# Substitutions in a minibinder against UPF0738 protein D3H55_23215

The target was UPF0738 protein D3H55_23215 from Bacillaceae, or possibly one domain of it.

Target sequence: MRKKIHLTKPDLLEEKLVLHSSDEVTESNLKPAGQVLVDSDNFSFVYFAESEEDYVLIHIQEECWEALKSAFEQKLPVFAGLGEIQFELEGLHHELEFLIENIEGNSNYGEEMVKKVEAVFLEKA

Starting binder: MKEYEEYIVMLIYERDKDGFELDDAKYFDALDEKDMKELEKEVEEYRKDPNYKVVLQFERREKR

Predicted starting complex, target first:
């Protein structure tokens, strides 16, 4: 099974947003793999990164979404806080805009996922 | 010891007169680097065409 990292603790700073995981992360030399996916089972957006050996799945959990929206509105870079390193989630805003647009009103994602996404990112009651 | 196979499903919607209709579904092995590179290429190509929308999601299947 591929390595999974769960980001659950947003930290919105003046110049950036850092999404922290409480798990100790040992991966180094991560680079973006350019894809963001929807995980309707876990209510997360999954950012693909590459290590030297494999892909690493970075789950952006629901707890981070409000801060993420704020960071996008302020045009702030977003980082994953991985222990002592911070890994920039390059292209995240662009990928998420695309996914949110596809999720809006789309029952293929499941009613609960759609409702959650619309409530946070599209300000639907 | 459950073992799961994880696939990325690219759902391809084509514009119809009142919205988008599911046209195709393509499966990529999330553990295969060649598949992941092809996925990246195809997503980029579909994004250039306003008559299509693509949706990426996980599908998990328990191994027999």
């Amino acid at each position: 099974m591929r390595k999974k990292i769960h980001l659950t603790k947003p930290d919105l700073l003046e110049e950036k947003l850092v999404l922290h995981s409480s798990d100790e992360v040992t991966e180094s030399n991560l680079k973006p793999a350019g894809q963001v996916l929807v995980d309707s089972d876990n209510f997360s957006f999954v950012y693909f990164a590459e290590s030297e050996e494999d892909y690493v799945l970075i789950h952006i959990q629901e707890e981070c979404w409000e801060a993420l929206k704020s960071a996008f509105e302020q045009k702030l870079p977003v980082f994953a806080g991985l222990g002592e390193i911070q890994f920039e989630l390059e292209g995240l805003h662009h990928e998420l805009e695309f996914l949110i647009e596809n999720i809006e009103g789309n029952s293929n994602y499941g009613e609960e996922m759609v409702k959650k996404v619309e409530a946070v990112f599209l300000e639907k009651a | 010891m459950k073992e799961y196979e994880e696939y990325i499903v690219m759902l391809i919607y084509e514009r119809d007169k009142d919205g988008f209709e599911l046209d195709d579904a393509k499966y990529f092995d999330a553990l295969d680097e060649k598949d992941m590179k092809e996925l990246e290429k195809e997503v980029e190509e579909y994004r250039k065409d306003p008559n299509y929308k693509v949706v990426l999601q996980f599908e998990r299947r328990e191994k027999r």

All structures were computed, and all effects on binding were predicted from them rather than measured.

## The third strand and the helix

Once Arg60Met was introduced into the binder's third strand, predicted binding became weaker. The substitution removed a positive charge, but neither this mutant nor the starting design could be placed reliably on the target, so no contact explained the result. The starting design remained the baseline.

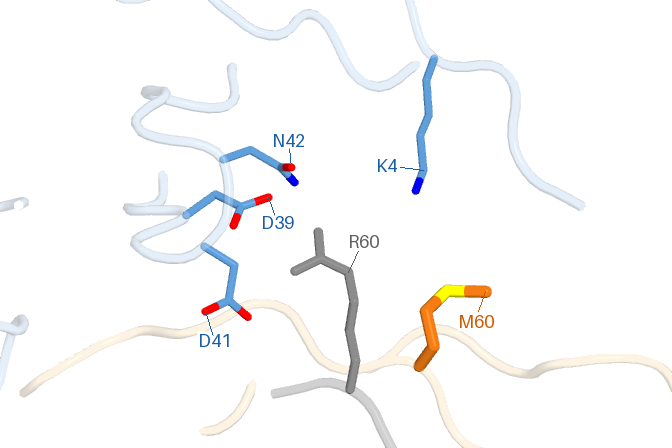
Arg60Met, with the old side chain in gray, the new one in orange and target Lys4, Asp39, Asp41 and Asn42 in blue. Each close-up shows one of several predicted models, with close polar atoms joined by dashes; the text follows the consensus of the predictions, so the two can differ.

Predicted binding by the Glu40Gln/Arg60Met mutant trailed that of the baseline. The added substitution neutralized an acid on the binder's helix while keeping it polar. The placement was still uncertain, and the pair was discarded.

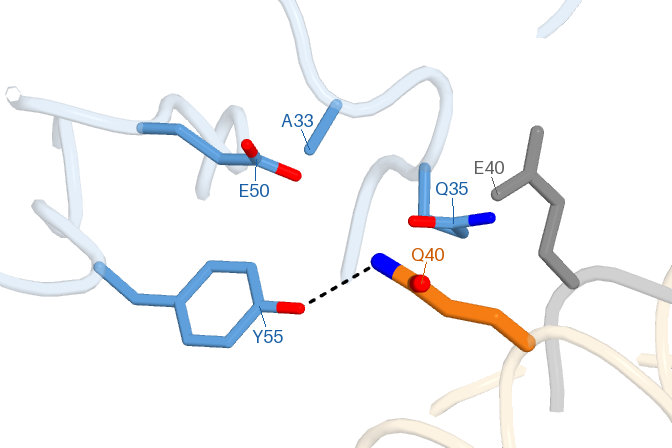
Glu40Gln with target Ala33, Gln35, Glu50 and Tyr55.

The helix mutant Glu33Thr/Glu40Phe was classed as enhancing predicted affinity, and it became the baseline. The binder now had a defined position, with Thr33 hydrogen-bonded to target Asp54 and resting against Tyr55. Phe40 lay on target Gln35, Leu37, Phe48 and Tyr55, a largely nonpolar patch that plausibly suited a ring better than a carboxylate. The two substitutions were not tested separately, so neither could be credited alone.

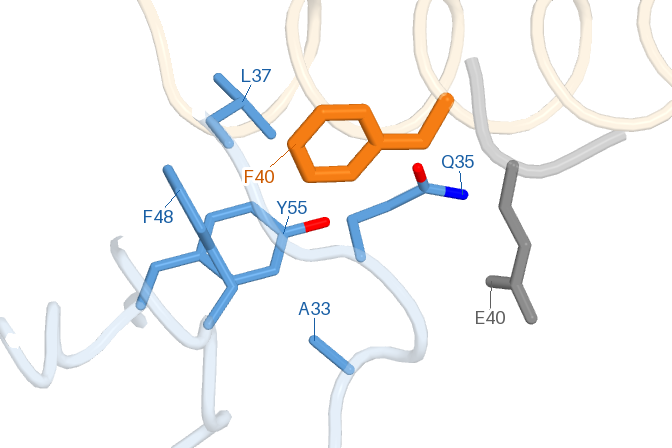
Glu40Phe with target Ala33, Gln35, Leu37, Phe48 and Tyr55.

According to the structural model, Val55Ala increased binding, and it was carried forward. Both side chains touched target Tyr109 from the binder's third strand. With alanine, however, neighbouring Leu56 formed a backbone hydrogen bond with target Val38, and Gln57 bonded to the backbone of target Asn108. The smaller residue may have let the strand settle against the target's own. Elsewhere, a hydrogen bond from binder Thr33 to target Arg2 appeared, while one from the Glu6 backbone disappeared.

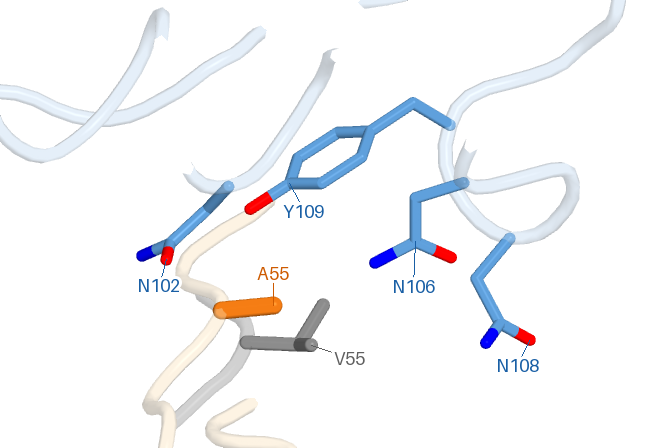
Val55Ala with target Asn102, Asn106, Asn108 and Tyr109.

## The amino terminus and the first strand

With Met1Gly, the binder was predicted to bind neither more tightly nor more weakly. Neither residue made lasting contact with the target, which probably explained the indifference, although some distant contacts shifted. The baseline was kept.

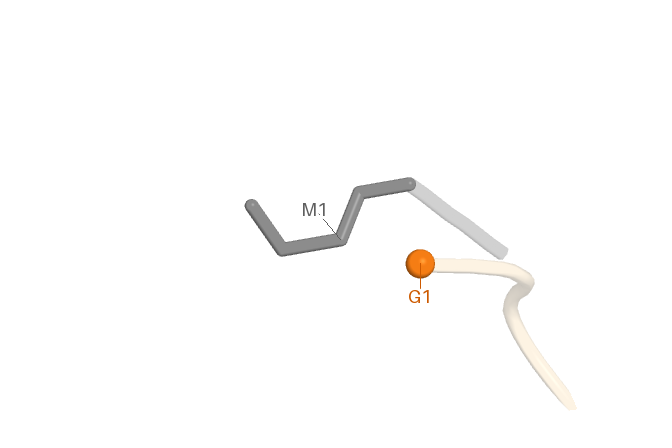
Met1Gly, with the old binder overlaid on the new pose and no target residue near enough to draw.

Computed binding by the Glu6His mutant fell short of the baseline. On the binder's first strand, Glu6 had formed a salt bridge with target Lys4, whereas histidine only leaned against target Met1. A mostly neutral ring was presumably a poor replacement for an acid facing a lysine, and the glutamate stayed.

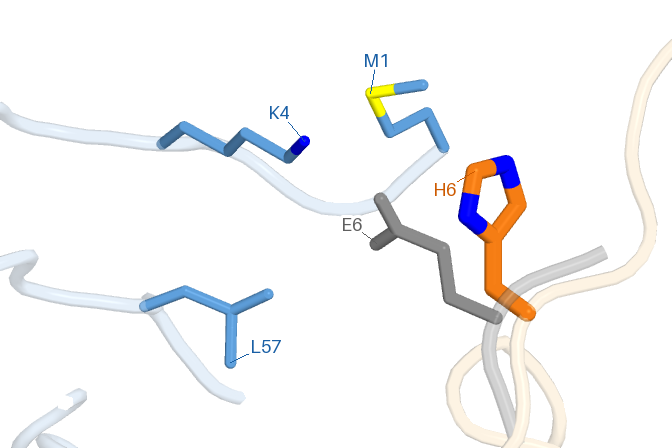
Glu6His with target Met1, Lys4 and Leu57.

Glu6His/Tyr13His was likewise predicted to reduce affinity and was not kept. The bridge to target Lys4 was again missing, and His6 had no stable partner. Further along the strand, Tyr13 had hydrogen-bonded to target Asn106 and Asn108, while His13 bonded to Asn102 instead. Since Glu6His was unfavorable by itself, the loss could not be assigned to position 13.

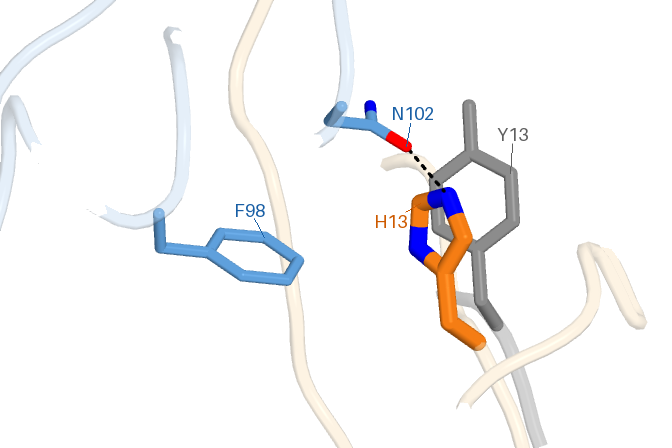
Tyr13His with target Phe98 and Asn102, the old binder overlaid on the new pose.

## The helix and the contacts around it

In the model, Glu44Lys left binding essentially unaffected, and the baseline stood. Glu44 on the binder's helix had only grazed target Gln35, and lysine found no consistent contact. The position seemed too peripheral for a reversal of charge to matter.

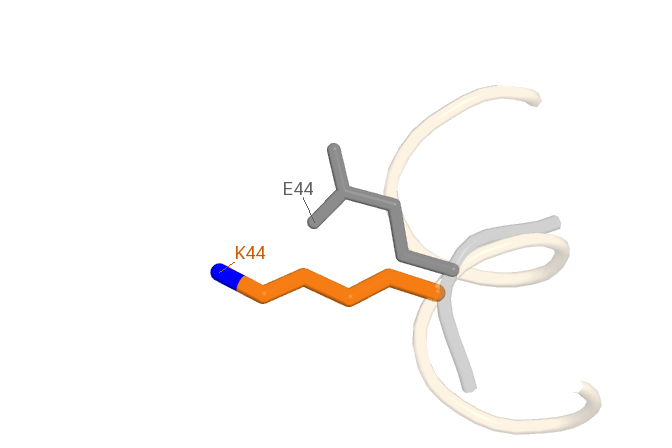
Glu44Lys, with the old binder superimposed on the new pose and no target residue within drawing distance.

Introducing Met36Asp made the binder a weaker one by prediction, so methionine was retained. Met36, on the helix, had rested against target Arg2 and Tyr55. Aspartate kept the tyrosine contact and formed a salt bridge with Arg2, but nearby binder Thr33 lost its hydrogen bonds to target Arg2 and Asp54. The new bridge may not have repaid those losses or the cost of replacing a flexible, nonpolar chain with a short, charged one.

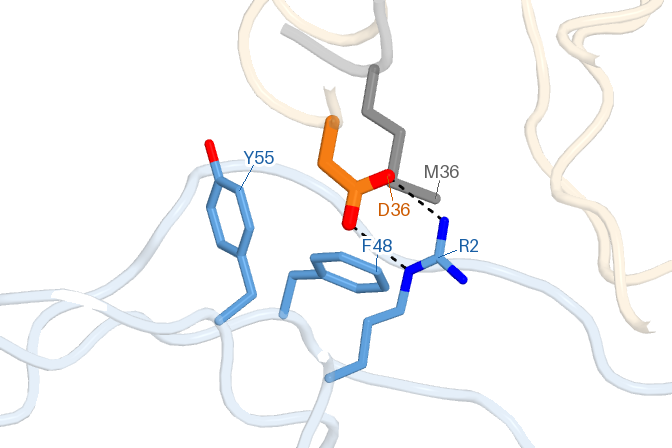
Met36Asp with target Arg2, Phe48 and Tyr55.

Expected binding by the Tyr13Trp mutant resembled that of the baseline, which was left unchanged. Tryptophan gave up the tyrosine's hydrogen bonds to target Asn106 and Asn108 and lay against Asn108 instead. This suggested that those bonds were dispensable, or that contact with the larger ring made up for them.

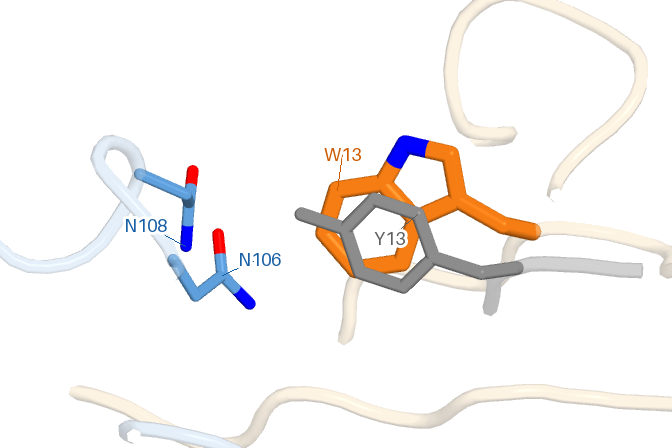
Tyr13Trp with target Asn106 and Asn108.

## The loop and the strand pairing

Leu31Asp/Phe58Met was rated as strongly enhancing predicted affinity and became the baseline. In the loop before the binder's helix, Leu31 had bonded to target Arg2 through its own backbone. Asp31 instead bonded to the backbone of Arg2 and touched target Met1, and binder Ala30 gained a backbone bond to Arg2.

On the third strand, Phe58 had contacted target Leu37, Asp39, Val46, Phe48 and Leu57. Met58 kept only Leu37 and Asp39, along with the backbone bond to Val38. An acid may have suited the target's basic amino terminus, or a slimmer side chain may have eased the strand pairing, but the double mutant could not distinguish these explanations.

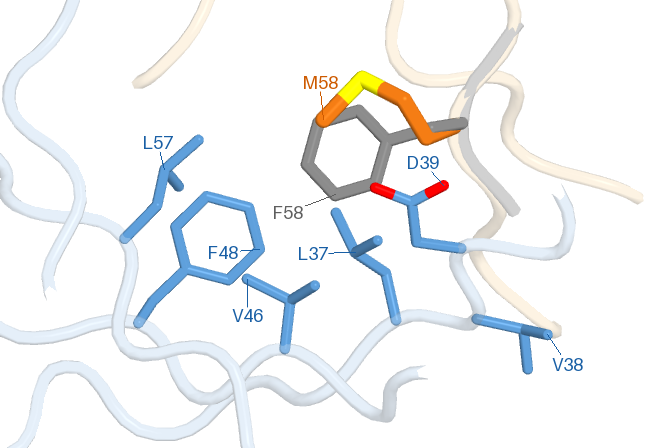
Phe58Met with target Leu37, Val38, Asp39, Val46, Phe48 and Leu57.

## The helix face and the adjoining strands

The structural model indicated that Arg47Lys increased binding, and the substitution was adopted. From the binder's helix, both residues hydrogen-bonded to target Gln35 and formed a salt bridge with Glu95. The only contact change was the loss of binder Lys37 from target Tyr55, so the contacts did not account for the gain.

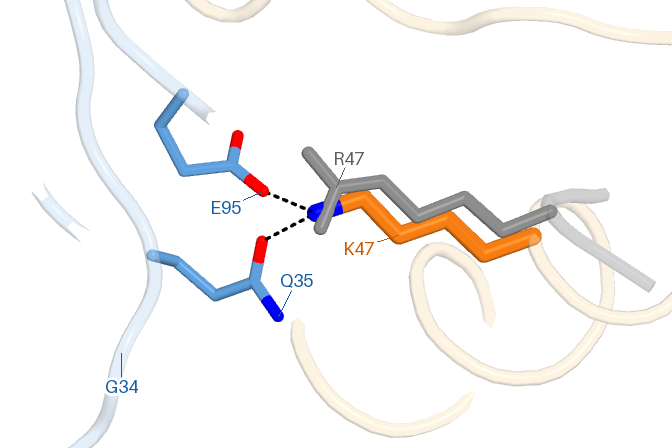
Arg47Lys with target Gly34, Gln35 and Glu95.

Once Met36Phe was in place, modelled binding weakened, and the baseline was kept. Methionine had touched only target Tyr55 in this background, while phenylalanine also reached Arg2, Phe48 and Leu57. However, binder Lys47 lost its bond to target Gln35, and binder Arg60 came near the similarly charged target Lys4. The rigid ring may have displaced the binder. Together with the aspartate result, this suggested that the site preferred a pliable, uncharged chain.

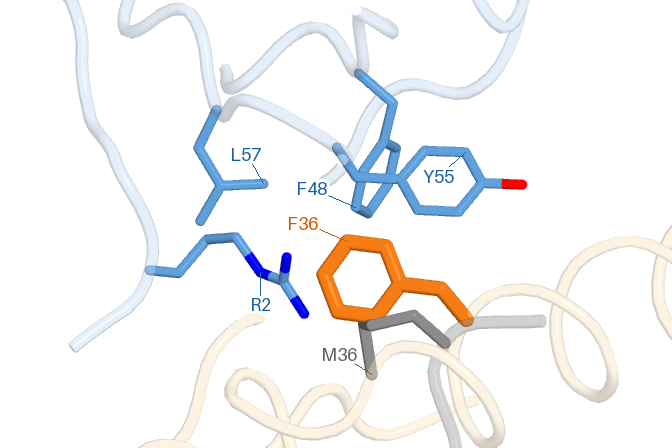
Met36Phe with target Arg2, Phe48, Tyr55 and Leu57.

Predicted binding by the Phe40Met mutant was comparable to the baseline, and phenylalanine stayed. Methionine lost target Ala33 but still covered Gln35, Phe48 and Tyr55, and binder Met36 and Leu39 both gained contact with Phe48. The patch appeared to need nonpolar bulk more than an aromatic ring as such.

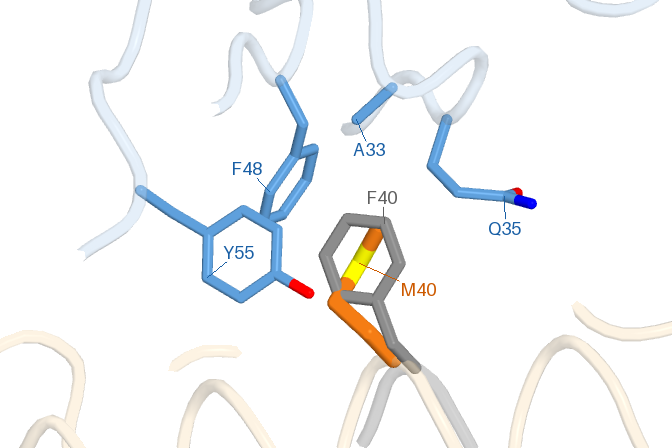
Phe40Met with target Ala33, Gln35, Phe48 and Tyr55.

Gln57Val/Met58Leu was classed as sharply reducing predicted affinity and was discarded. On the binder's third strand, Gln57 had lain against target Val38, whereas valine touched Tyr109. Leu58 kept the backbone bond to target Val38 and the contact with Asp39, but lost the contact Met58 had made with Leu37. Branched side chains may have fitted poorly along the paired strands, though the share of each substitution was unknown.

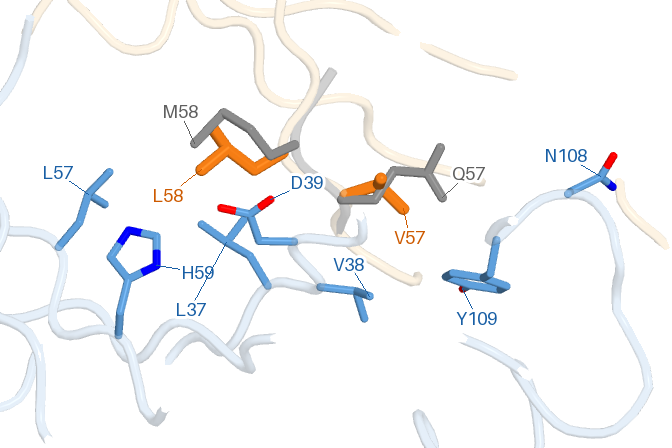
Gln57Val/Met58Leu with target Leu37, Val38, Asp39, Leu57, His59, Asn108 and Tyr109.

According to the model, Glu6Ala decreased binding, so the baseline held. Alanine lost both the salt bridge to target Lys4 and the contact with target Met1, and binder Arg60 drew close to Lys4. As with histidine, the likeliest cause was the removal of the lysine's acidic partner.

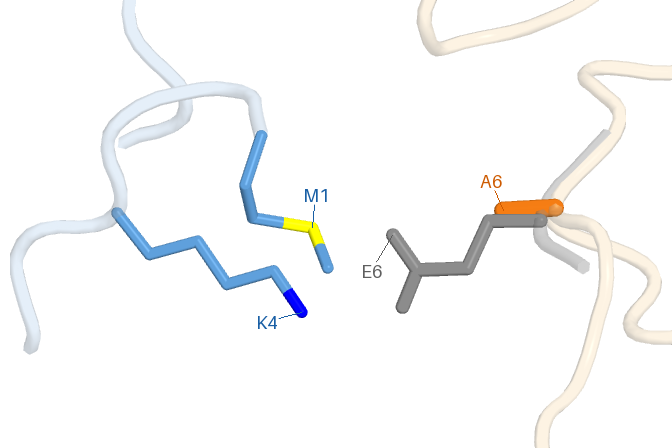
Glu6Ala with target Met1 and Lys4.

With Val43His in its helix, the binder was predicted to bind more weakly, and valine was retained. Both residues touched target Gln35, but in the mutant, binder Lys47 no longer hydrogen-bonded to that glutamine, and binder Arg60 again approached target Lys4. The larger, polar ring may have disturbed the fit around Gln35.

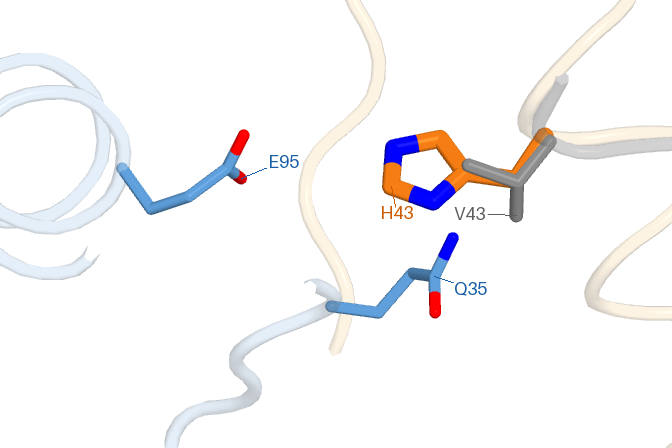
Val43His with target Gln35 and Glu95.

## The interface as a whole

The best design carried Leu31Asp/Glu33Thr/Glu40Phe/Arg47Lys/Val55Ala/Phe58Met. It had a confidently modelled interface and was predicted to bind far better than the starting design.

Its sequence was: MKEYEEYIVMLIYERDKDGFELDDAKYFDADDTKDMKELFKEVEEYKKDPNYKVALQMERREKR

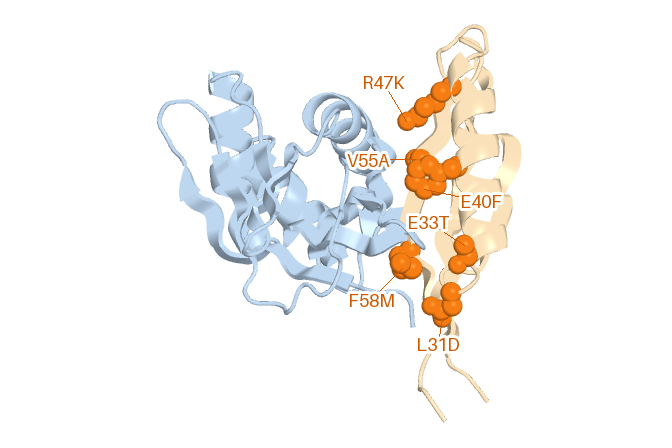
The final complex, with the target in pale blue, the binder in pale orange and the side chains that differ from the start as orange spheres.

The predictions favored a binder whose third strand paired with the target, with the backbones of Leu56 and Met58 bonded to target Val38. Along that strand they favored a small residue at 55, which finally rested on target Phe98, and unbranched glutamine and methionine at 57 and 58. Beside it, they favored nonpolar cover for the patch around target Leu37, Phe48 and Tyr55, supplied by binder Ile8, flexible Met36 and either phenylalanine or methionine at 40. Compact Val43 suited target Gln35.

Polar contacts surrounded this core. The preferred residues were glutamate at 6 for target Lys4, lysine at 47 for target Gln35 and Glu95, and arginine at 60, which in the best design bridged to target Asp39 and Asp41. Binder Asp31 and Thr33 bonded to the target's Arg2 backbone and Asp54, respectively, although each was tested only as part of a pair. Positions 1 and 44 tolerated the changes tried, and 13 accepted tryptophan.

The predictions argued against removing the acid at 6, placing aspartate or phenylalanine at 36, putting histidine at 43, and combining valine with leucine at 57 and 58. They did not reward contact for its own sake, since neither a new salt bridge nor broader packing at position 36 improved predicted binding.